# A minibinder against an inhibitor of g-type lysozyme

The target is an inhibitor of g-type lysozyme from Pasteurellaceae. Its site spans strands, neighbouring loops and a helix, mixing charged and hydrophobic side chains. All structures and outcomes here are computed predictions, not measurements.

Target sequence: MNVKFKQLFMATFTGLAVLSAASVANAQDCKVTDVKFKKGAYSASYNGKIKGWQCVSYKFFAKQGQTLNVNLTTKGNAESILYGDNDFTEGQPYLLPKTGSYEVRVLQPKAAAIKNKLSSYKMNIEIK

Starting binder, 64 residues: NALAAALDYDPEDLDLLLDYVAGYSRGRRGSRRVREYEERFPSPDDDDYYRVERRRLARALAAQ

Here is the predicted structure of the unmutated complex.
């Protein structure tokens, strides 16, 4: 499924002024969940399951200087990353470097994903 | 080979993983060892899975 998107960009140039979402560099299509906090709270918890190459994206808005802290437990191999950011580490407070939209993605390592493993997780996202 | 077991890699692939993380982090995504790793372990998104693999490797090394 995912490999075919790279091939399709080369084949179709029909001259329609289509919305350019399809021309964005090919990123994995994760299931999207918008992060929501209860009134007065600064953390939220989520449960989920992923199989194989599946991923879930947890989107939020934050300001430069706020601190992100993500804690994930898994039955299996689920891991969290911060999309587009190589310095984020799960379980450690992370000072956010810019104001804007962020995505925490949950996925599993290649060794587990290629074996089509099923992983469940519980994740707490805290933004102060 | 405690590190290979912790990462769920065959021992023979551990050196390839180490070369992959090092090469990718230095911007050498077209190098022979990075390409070899990606052919052996294909994925739908190179950057996302690099972030997972480097993080997991770092955690496993810290636990040794």
């Amino acid at each position: 499924m995912n490999v075919k998107f790279k091939q399709l960009f080369m084949a179709t140039f029909t001259g329609l002024a289509v919305l350019s979402a399809a021309s964005v560099a090919n990123a994995q299509d994760c299931k999207v969940t918008d992060v929501k906090f209860k009134k007065g709270a600064y953390s939220a918890s989520y449960n989920g399951k992923i199989k194989g190459w599946q991923c879930v994206s947890y989107k939020f808005f934050a300001k430069q200087g706020q601190t992100l802290n993500v804690n994930l437990t898994t039955k299996g191999n689920a891991e969290s990353i911060l999309y587009g950011d190589n310095d984020f580490t799960e379980g450690q407070p992370y000072l956010l470097p810019k104001t804007g939209s962020y995505e925490v993605r949950v996925l599993q390592p290649k060794a587990a994903a290629i074996k089509n493993k099923l992983s469940s997780y519980k994740m707490n996202i805290e933004i102060k | 080979n405690a590190l290979a077991a912790a990462l769920d890699y065959d021992p023979e692939d551990l050196d390839l993983l180490l070369d992959y993380v090092a090469g990718y982090s230095r911007g050498r995504r077209g190098s022979r060892r990075v390409r070899e790793y990606e052919e052996r372990f294909p994925s739908p998104d190179d950057d996302d899975y690099y972030r997972v693999e480097r993080r997991r490797l770092a955690r496993a090394l810290a636990a040794q």

The binder's helix 4 lies across the target's Glu79, Ile81, Arg105, Leu107 and Pro109, while the preceding loop meets the target's Trp53 and Lys110. Each round changes the incumbent, the best binder so far.

## Helix 4 and the surrounding loops

The first round combines Asp8Met, Ser43Leu, Val52Lys and Arg54Leu. Asp8 pairs with target Lys115, Ser43 touches target Trp53 and Lys110, Val52 rests on target Glu79, Leu107 and Pro109, and Arg54 hydrogen-bonds to target Asn86's backbone. Does the binder become less sticky? Yes, it is predicted to be far less sticky, with no reliable placement. Losing polar links and putting charge against hydrophobic surface could both contribute.

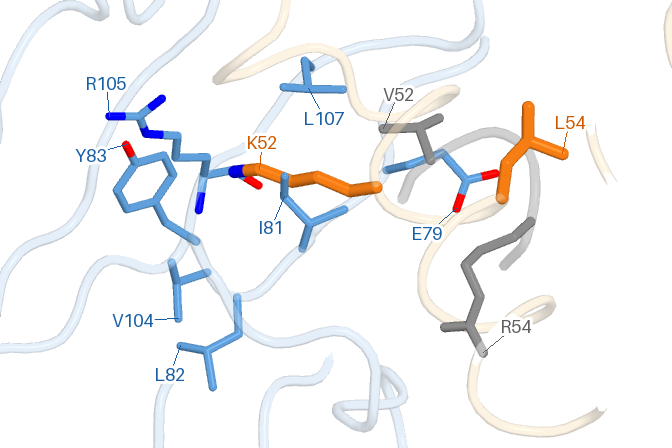
Val52Lys and Arg54Leu overlaid on the earlier pose, with old side chains gray, new ones orange, and target residues including Glu79, Ile81 and Leu107 blue. Throughout, dashed lines are the polar contacts of just the one model drawn; the text follows the consensus of the predictions, so the two can differ.

Next come Ser43Phe, Tyr49Gln, Tyr50Ile and Arg59Lys. Ser43 and Tyr49 both touch target Trp53 and Lys110, Tyr49 also meets target Leu107, Tyr50 has no steady partner, and Arg59 pairs with target Glu79. Does this variant outperform the incumbent? No, its predicted binding is far worse. Its position is uncertain, and no single change can be blamed.

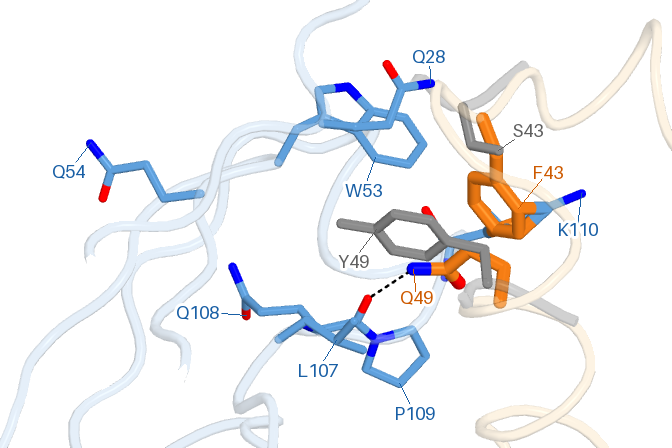
Tyr49Gln and Ser43Phe near target Trp53, Leu107 and Lys110.

Ala6Asp, Ser25Ala and Glu39Ala alter residues without lasting contacts, while Glu53Phe replaces one that touches target Pro109 and hydrogen-bonds to target Lys110's backbone. Is the set deleterious? Yes, predicted binding falls, and the binder cannot be placed confidently. One possible cause is that phenylalanine's side chain cannot make that bond.

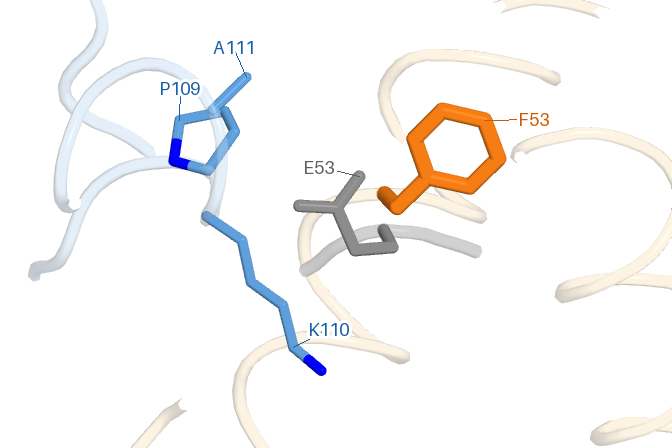
Glu53Phe beside target Pro109, Lys110 and Ala111.

Val52Gln alone replaces the valine lying against target Glu79, Leu107 and Pro109. Does the binder lose stickiness? Yes, in the prediction it does, and its docking becomes uncertain. This largely hydrophobic spot probably prefers a compact, nonpolar side chain, which also fits the earlier lysine variant.

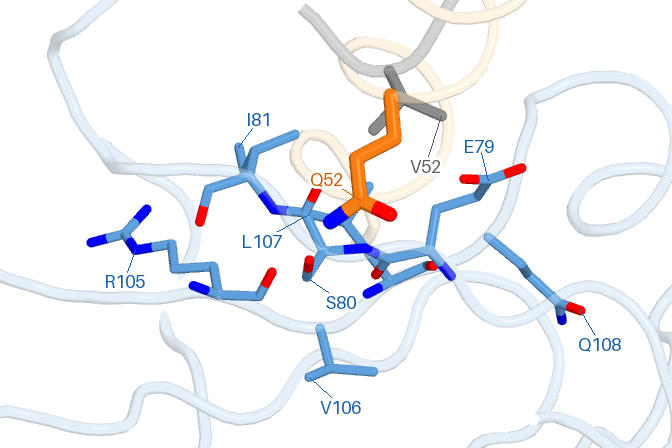
Val52Gln overlaid on the earlier pose, near target Glu79, Ile81 and Leu107.

Leu7Pro, Tyr37Gln, Asp45Ala and Arg56Glu arrive together. Leu7 grazes target Ala111, Tyr37 touches target Lys110, Asp45 touches target Gln28, and Arg56 meets target Pro109 and pairs with target Glu79. Does the variant bind better? No, it is predicted to bind far worse, with no dependable arrangement. Repulsion from target Glu79 or a proline disrupting helix 1 might contribute. The starting design remains the incumbent.

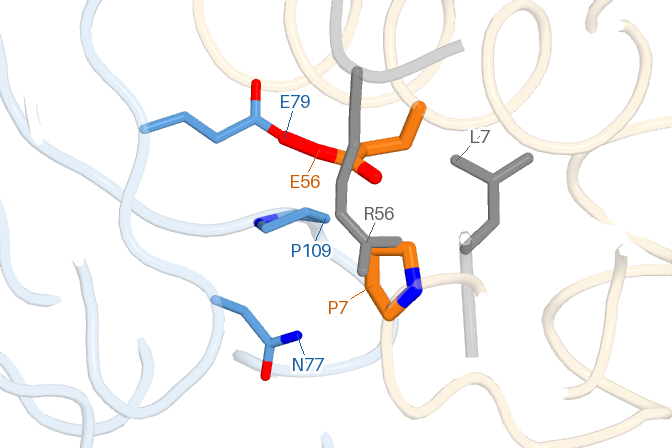
Arg56Glu and Leu7Pro, with target Asn77, Glu79 and Pro109.

## Around the target's Lys110

Tyr20Trp enlarges a helix 2 residue that just brushes target Lys110. Is it deleterious? No, it brings a large predicted advantage and is carried forward. Tryptophan also only brushes the lysine, so direct contact explains little. Elsewhere, binder Asp46 gains a salt bridge to that lysine and binder Phe41 reaches target Ile114, while binder Ser43 and Arg55 lose some packing. The larger ring may help position its neighbours.

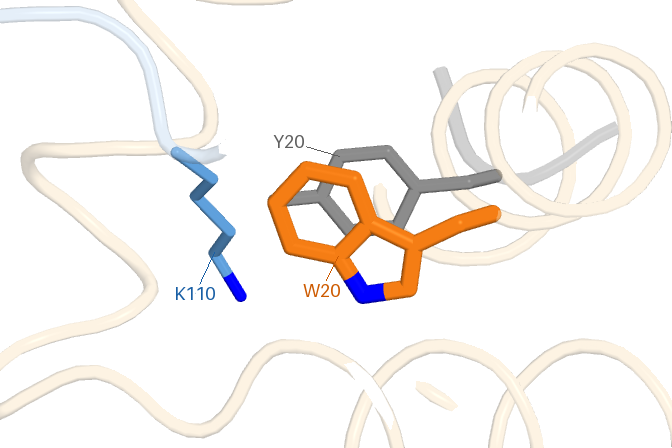
Tyr20Trp beside target Lys110.

Tyr37Phe removes the hydroxyl from a helix 3 ring resting against target Lys110. Does it outperform the incumbent? Yes, predicted binding improves, and the change stays. The ring keeps its contact, binder Tyr9 gains a hydrogen bond to target Ala111's backbone, and binder Glu53 loses its packing against the lysine. The hydroxyl appears dispensable.

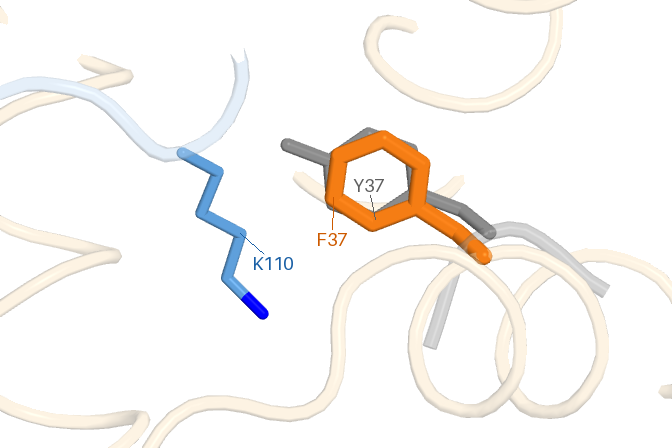
Tyr37Phe beside target Lys110.

Phe37Leu trades that same ring against target Lys110 for a branched side chain. Does the binder become less sticky? Yes, it is modelled as less sticky. Leucine still touches the lysine, and binder Ser43 gains a hydrogen bond to it. A flat ring may cover the lysine's hydrocarbon stem better.

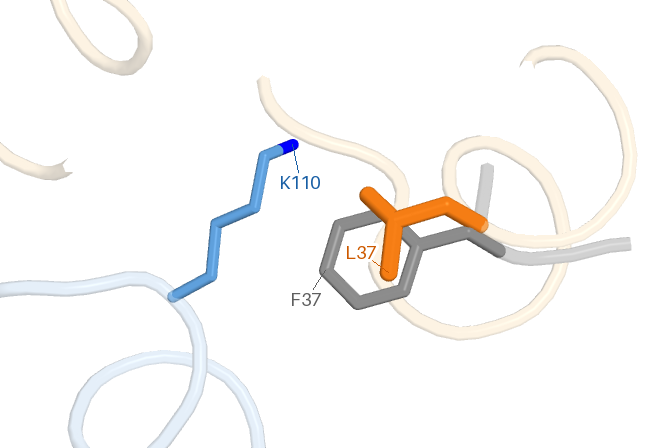
Phe37Leu beside target Lys110.

## Where the loop enters helix 4

Pro44Trp replaces a loop proline nestled against target Gln28 and Trp53. Is it deleterious? Yes, predicted binding weakens. Tryptophan touches target Ala27, Gln28 and Cys55 and hydrogen-bonds to the alanine's backbone, but leaves target Trp53, while binder Asp45 parts from target Gln28. Proline's rigidity and ring packing probably outweigh the new contacts.

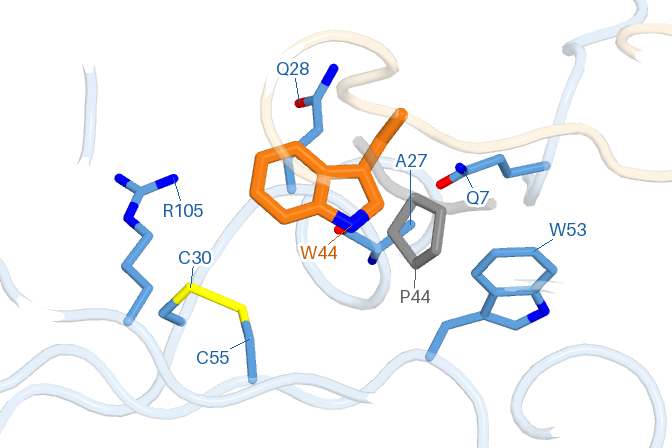
Pro44Trp among target Ala27, Gln28, Trp53 and Cys55.

The next round joins Ser43Tyr, Asp45Gln, Asp48Leu and Arg55Leu. Ser43 touches target Trp53, both aspartates pair with target Arg105, and Arg55 hydrogen-bonds to target Asn86, Phe88 and Thr89. Does this variant outperform the incumbent? No, it falls far behind in predicted binding and has no trustworthy placement. Removing so many polar links at once is a plausible cause.

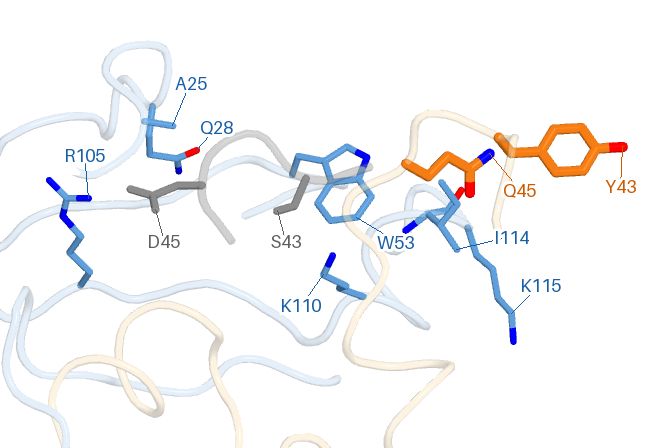
Asp45Gln and Ser43Tyr overlaid on the earlier pose, near target Gln28, Trp53 and Arg105.

Asp46Trp replaces the helix 4 acid paired with target Lys110. Is stickiness lost? Yes, the prediction is weaker binding. Tryptophan finds no steady partner. Binder Glu38 and Ser43 form polar links to the lysine instead, and the serine leaves target Trp53. These substitutes apparently do not make up for the original salt bridge.

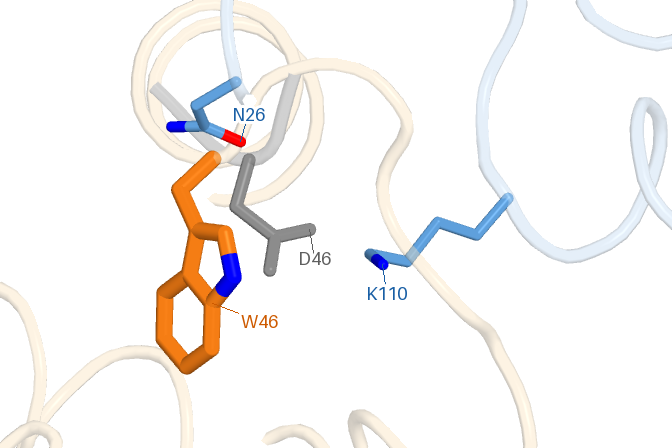
Asp46Trp with target Asn26 and Lys110.

Asp45Ala, now alone, trims a loop residue that touches target Gln28 and pairs with target Arg105. Is it deleterious? No, it is predicted to be neutral, and the incumbent stays. Alanine makes no lasting contact, while binder Arg55 gains salt bridges to target Glu79 and Glu90. These may compensate, or binder Asp48 may be partner enough for target Arg105.

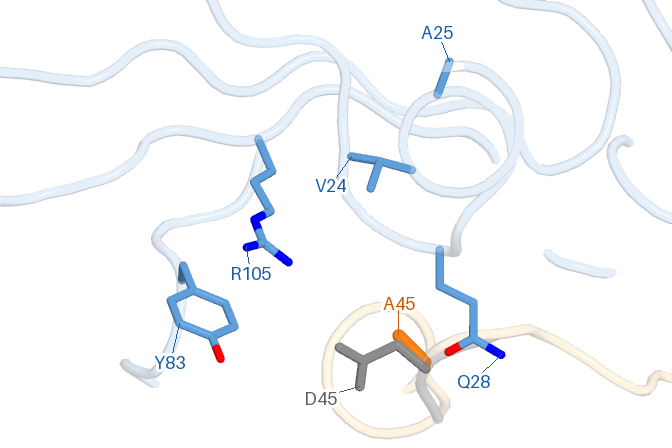
Asp45Ala near target Gln28, Tyr83 and Arg105.

Phe41Asp, Asp45Leu, Tyr49Trp and Arg56Tyr follow. Phe41 contacts target Lys110 and Ile114, Tyr49 contacts target Trp53, Leu107 and Lys110, and binder Asp45 and Arg56 pair with target Arg105 and Glu79 respectively. Does the variant beat the incumbent? No, computed binding is far poorer, and its orientation is unresolved. Since position 45 tolerates alanine, the other changes are likelier causes, though none is isolated.

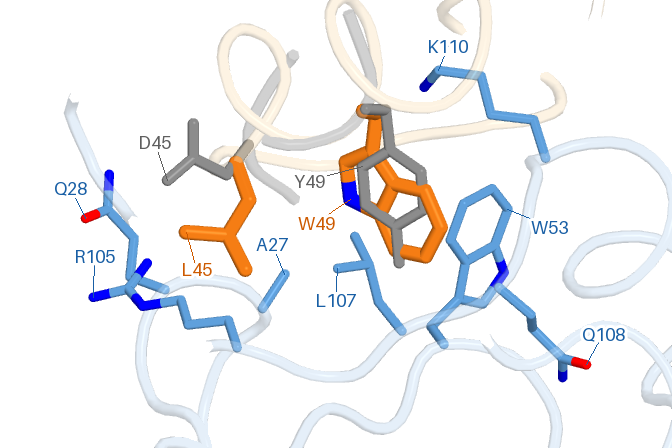
Tyr49Trp and Asp45Leu near target Trp53, Arg105 and Leu107.

## Along helix 4

Glu53His changes the residue that touches target Pro109 and hydrogen-bonds to target Lys110's backbone. Does the binder become less sticky? Yes, far less, according to the prediction. Histidine keeps both interactions and adds packing on the lysine, so the contacts do not explain the drop. Glutamate's negative charge may matter beside this positive residue.

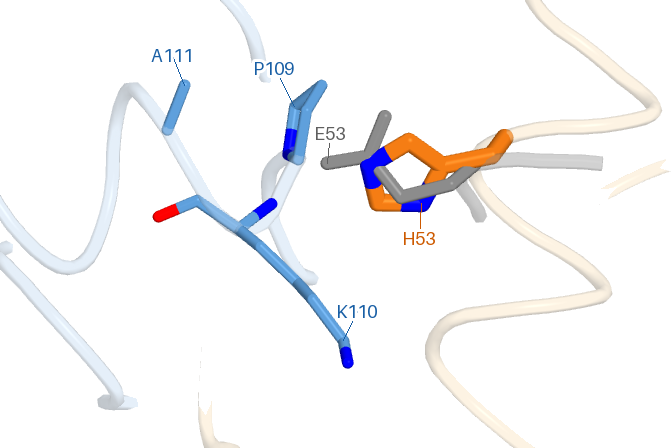
Glu53His beside target Pro109, Lys110 and Ala111.

Asp10Ser, Leu18Ile and Ser25Glu, all at positions without steady contacts, accompany Tyr49Gln. The tyrosine lies against target Trp53, Leu107 and Lys110 and hydrogen-bonds to the tryptophan's backbone. Is this set deleterious? No, it is predicted to be advantageous, and all four changes are kept. Glutamine touches target Trp53, Pro109 and Lys110 and hydrogen-bonds to the backbone of target Gln108 and Lys110. Binder Asp8 and Pro42 also gain packing on target Ala111 and Ile114 respectively. The amide's backbone bonds may help, but it cannot take sole credit, and the same change belonged to a far worse combination earlier.

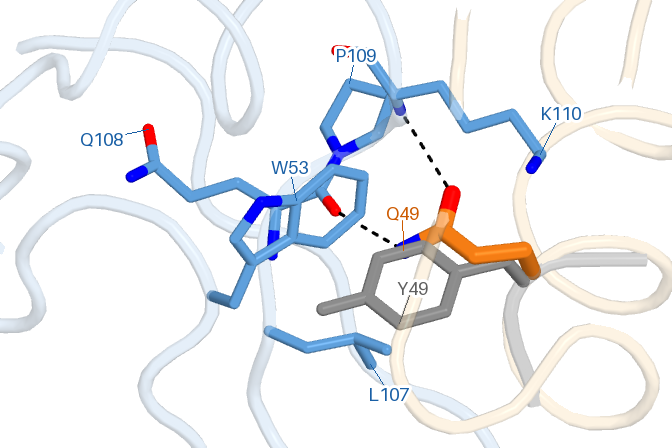
Tyr49Gln among target Trp53, Gln108, Pro109 and Lys110.

Tyr50Asp replaces a ring that only skims target Asn86. Does it outperform the incumbent? No, it is predicted to underperform by a wide margin. Aspartate scarcely reaches target Lys110, and binder Asp8, Pro42 and Pro44 lose packing on target Ala111, Ile114 and Gln28 respectively. The tyrosine may support the binder's own fold and thereby its loops.

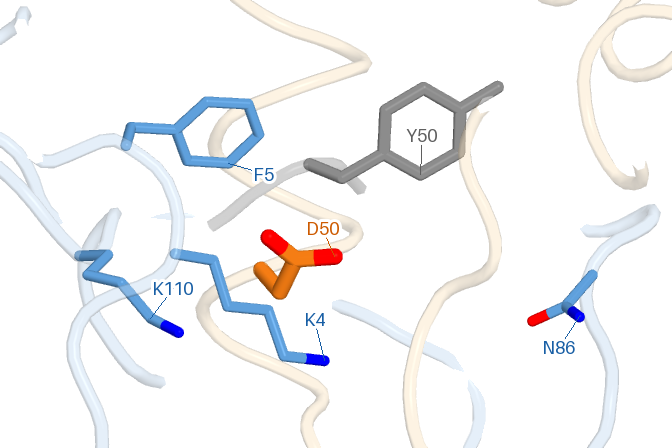
Tyr50Asp with target Asn86 and Lys110.

Glu38Arg, Asp46Glu, Arg51Lys and Glu53Trp come as a group. Glu38 has no steady partner, Asp46 pairs with target Lys110, Arg51 touches target Ile81 and Gly84 and hydrogen-bonds to target Asn86, and Glu53 meets target Pro109 and Lys110. Does stickiness fall? Yes, predicted binding drops steeply. The salt bridge at binder position 46 survives, but the new lysine and tryptophan pack without their predecessors' hydrogen bonds. Losing the acid at binder position 53 may again contribute.

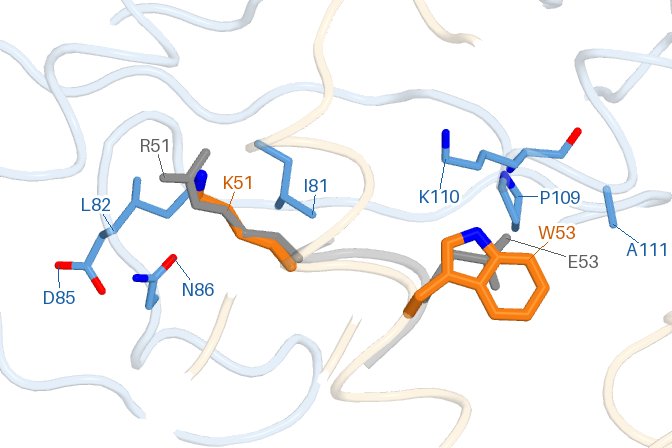
Arg51Lys and Glu53Trp near target Ile81, Asn86, Pro109 and Lys110.

Arg56Asn shortens a residue that touches target Glu79 and Pro109 but no longer forms a salt bridge. Is it deleterious? No, predicted binding is about the same, so the incumbent stays. Asparagine hydrogen-bonds to target Glu79, perhaps offsetting packing lost here and at binder Asp8, Gln49 and Val52.

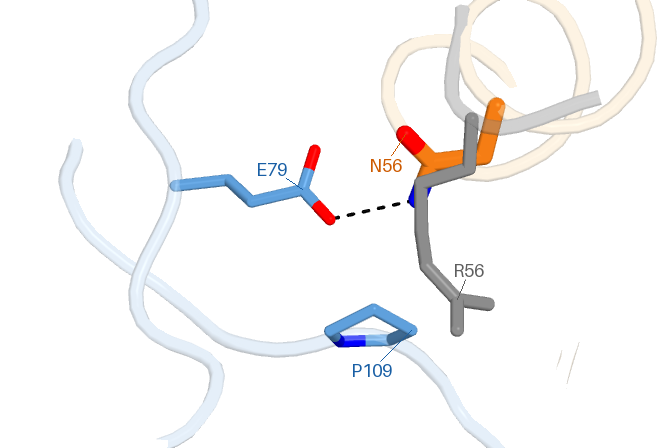
Arg56Asn beside target Glu79 and Pro109.

## The whole interface

The best design carries Asp10Ser, Leu18Ile, Tyr20Trp, Ser25Glu, Tyr37Phe and Tyr49Gln. It is predicted to bind far better than the start, with a confidently modelled interface.

Final sequence: NALAAALDYSPEDLDLLIDWVAGYERGRRGSRRVREFEERFPSPDDDDQYRVERRRLARALAAQ

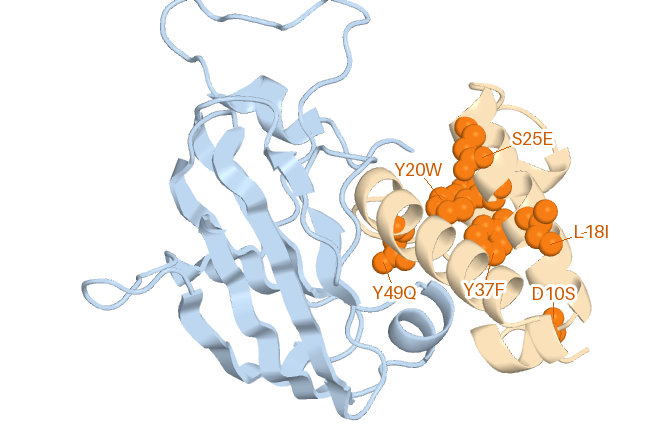
The final complex, with the target pale blue, the binder pale orange, and side chains that differ from the start as orange spheres.

The predictions favor surrounding target Lys110 with rings for its stem, acids for its charge and hydrogen bonds for its backbone. On the binder, that means Trp20, Phe37 and Phe41, together with Asp46, Glu53 and, in its present company, Gln49. They also favor proline at binder position 44 against target Trp53, compact nonpolar valine at 52, and tyrosine at 50 despite its minimal contact.

Binder Asp48 and Arg59 complement target Arg105 and Glu79, although these two, like binder Phe41, are never changed alone. Binder positions 45 and 56 are more forgiving, accepting alanine and asparagine respectively. The predictions argue against tryptophan at binder positions 44 or 46, leucine at 37, aspartate at 50, longer polar side chains at 52, and neutral rings in place of the acid at 53.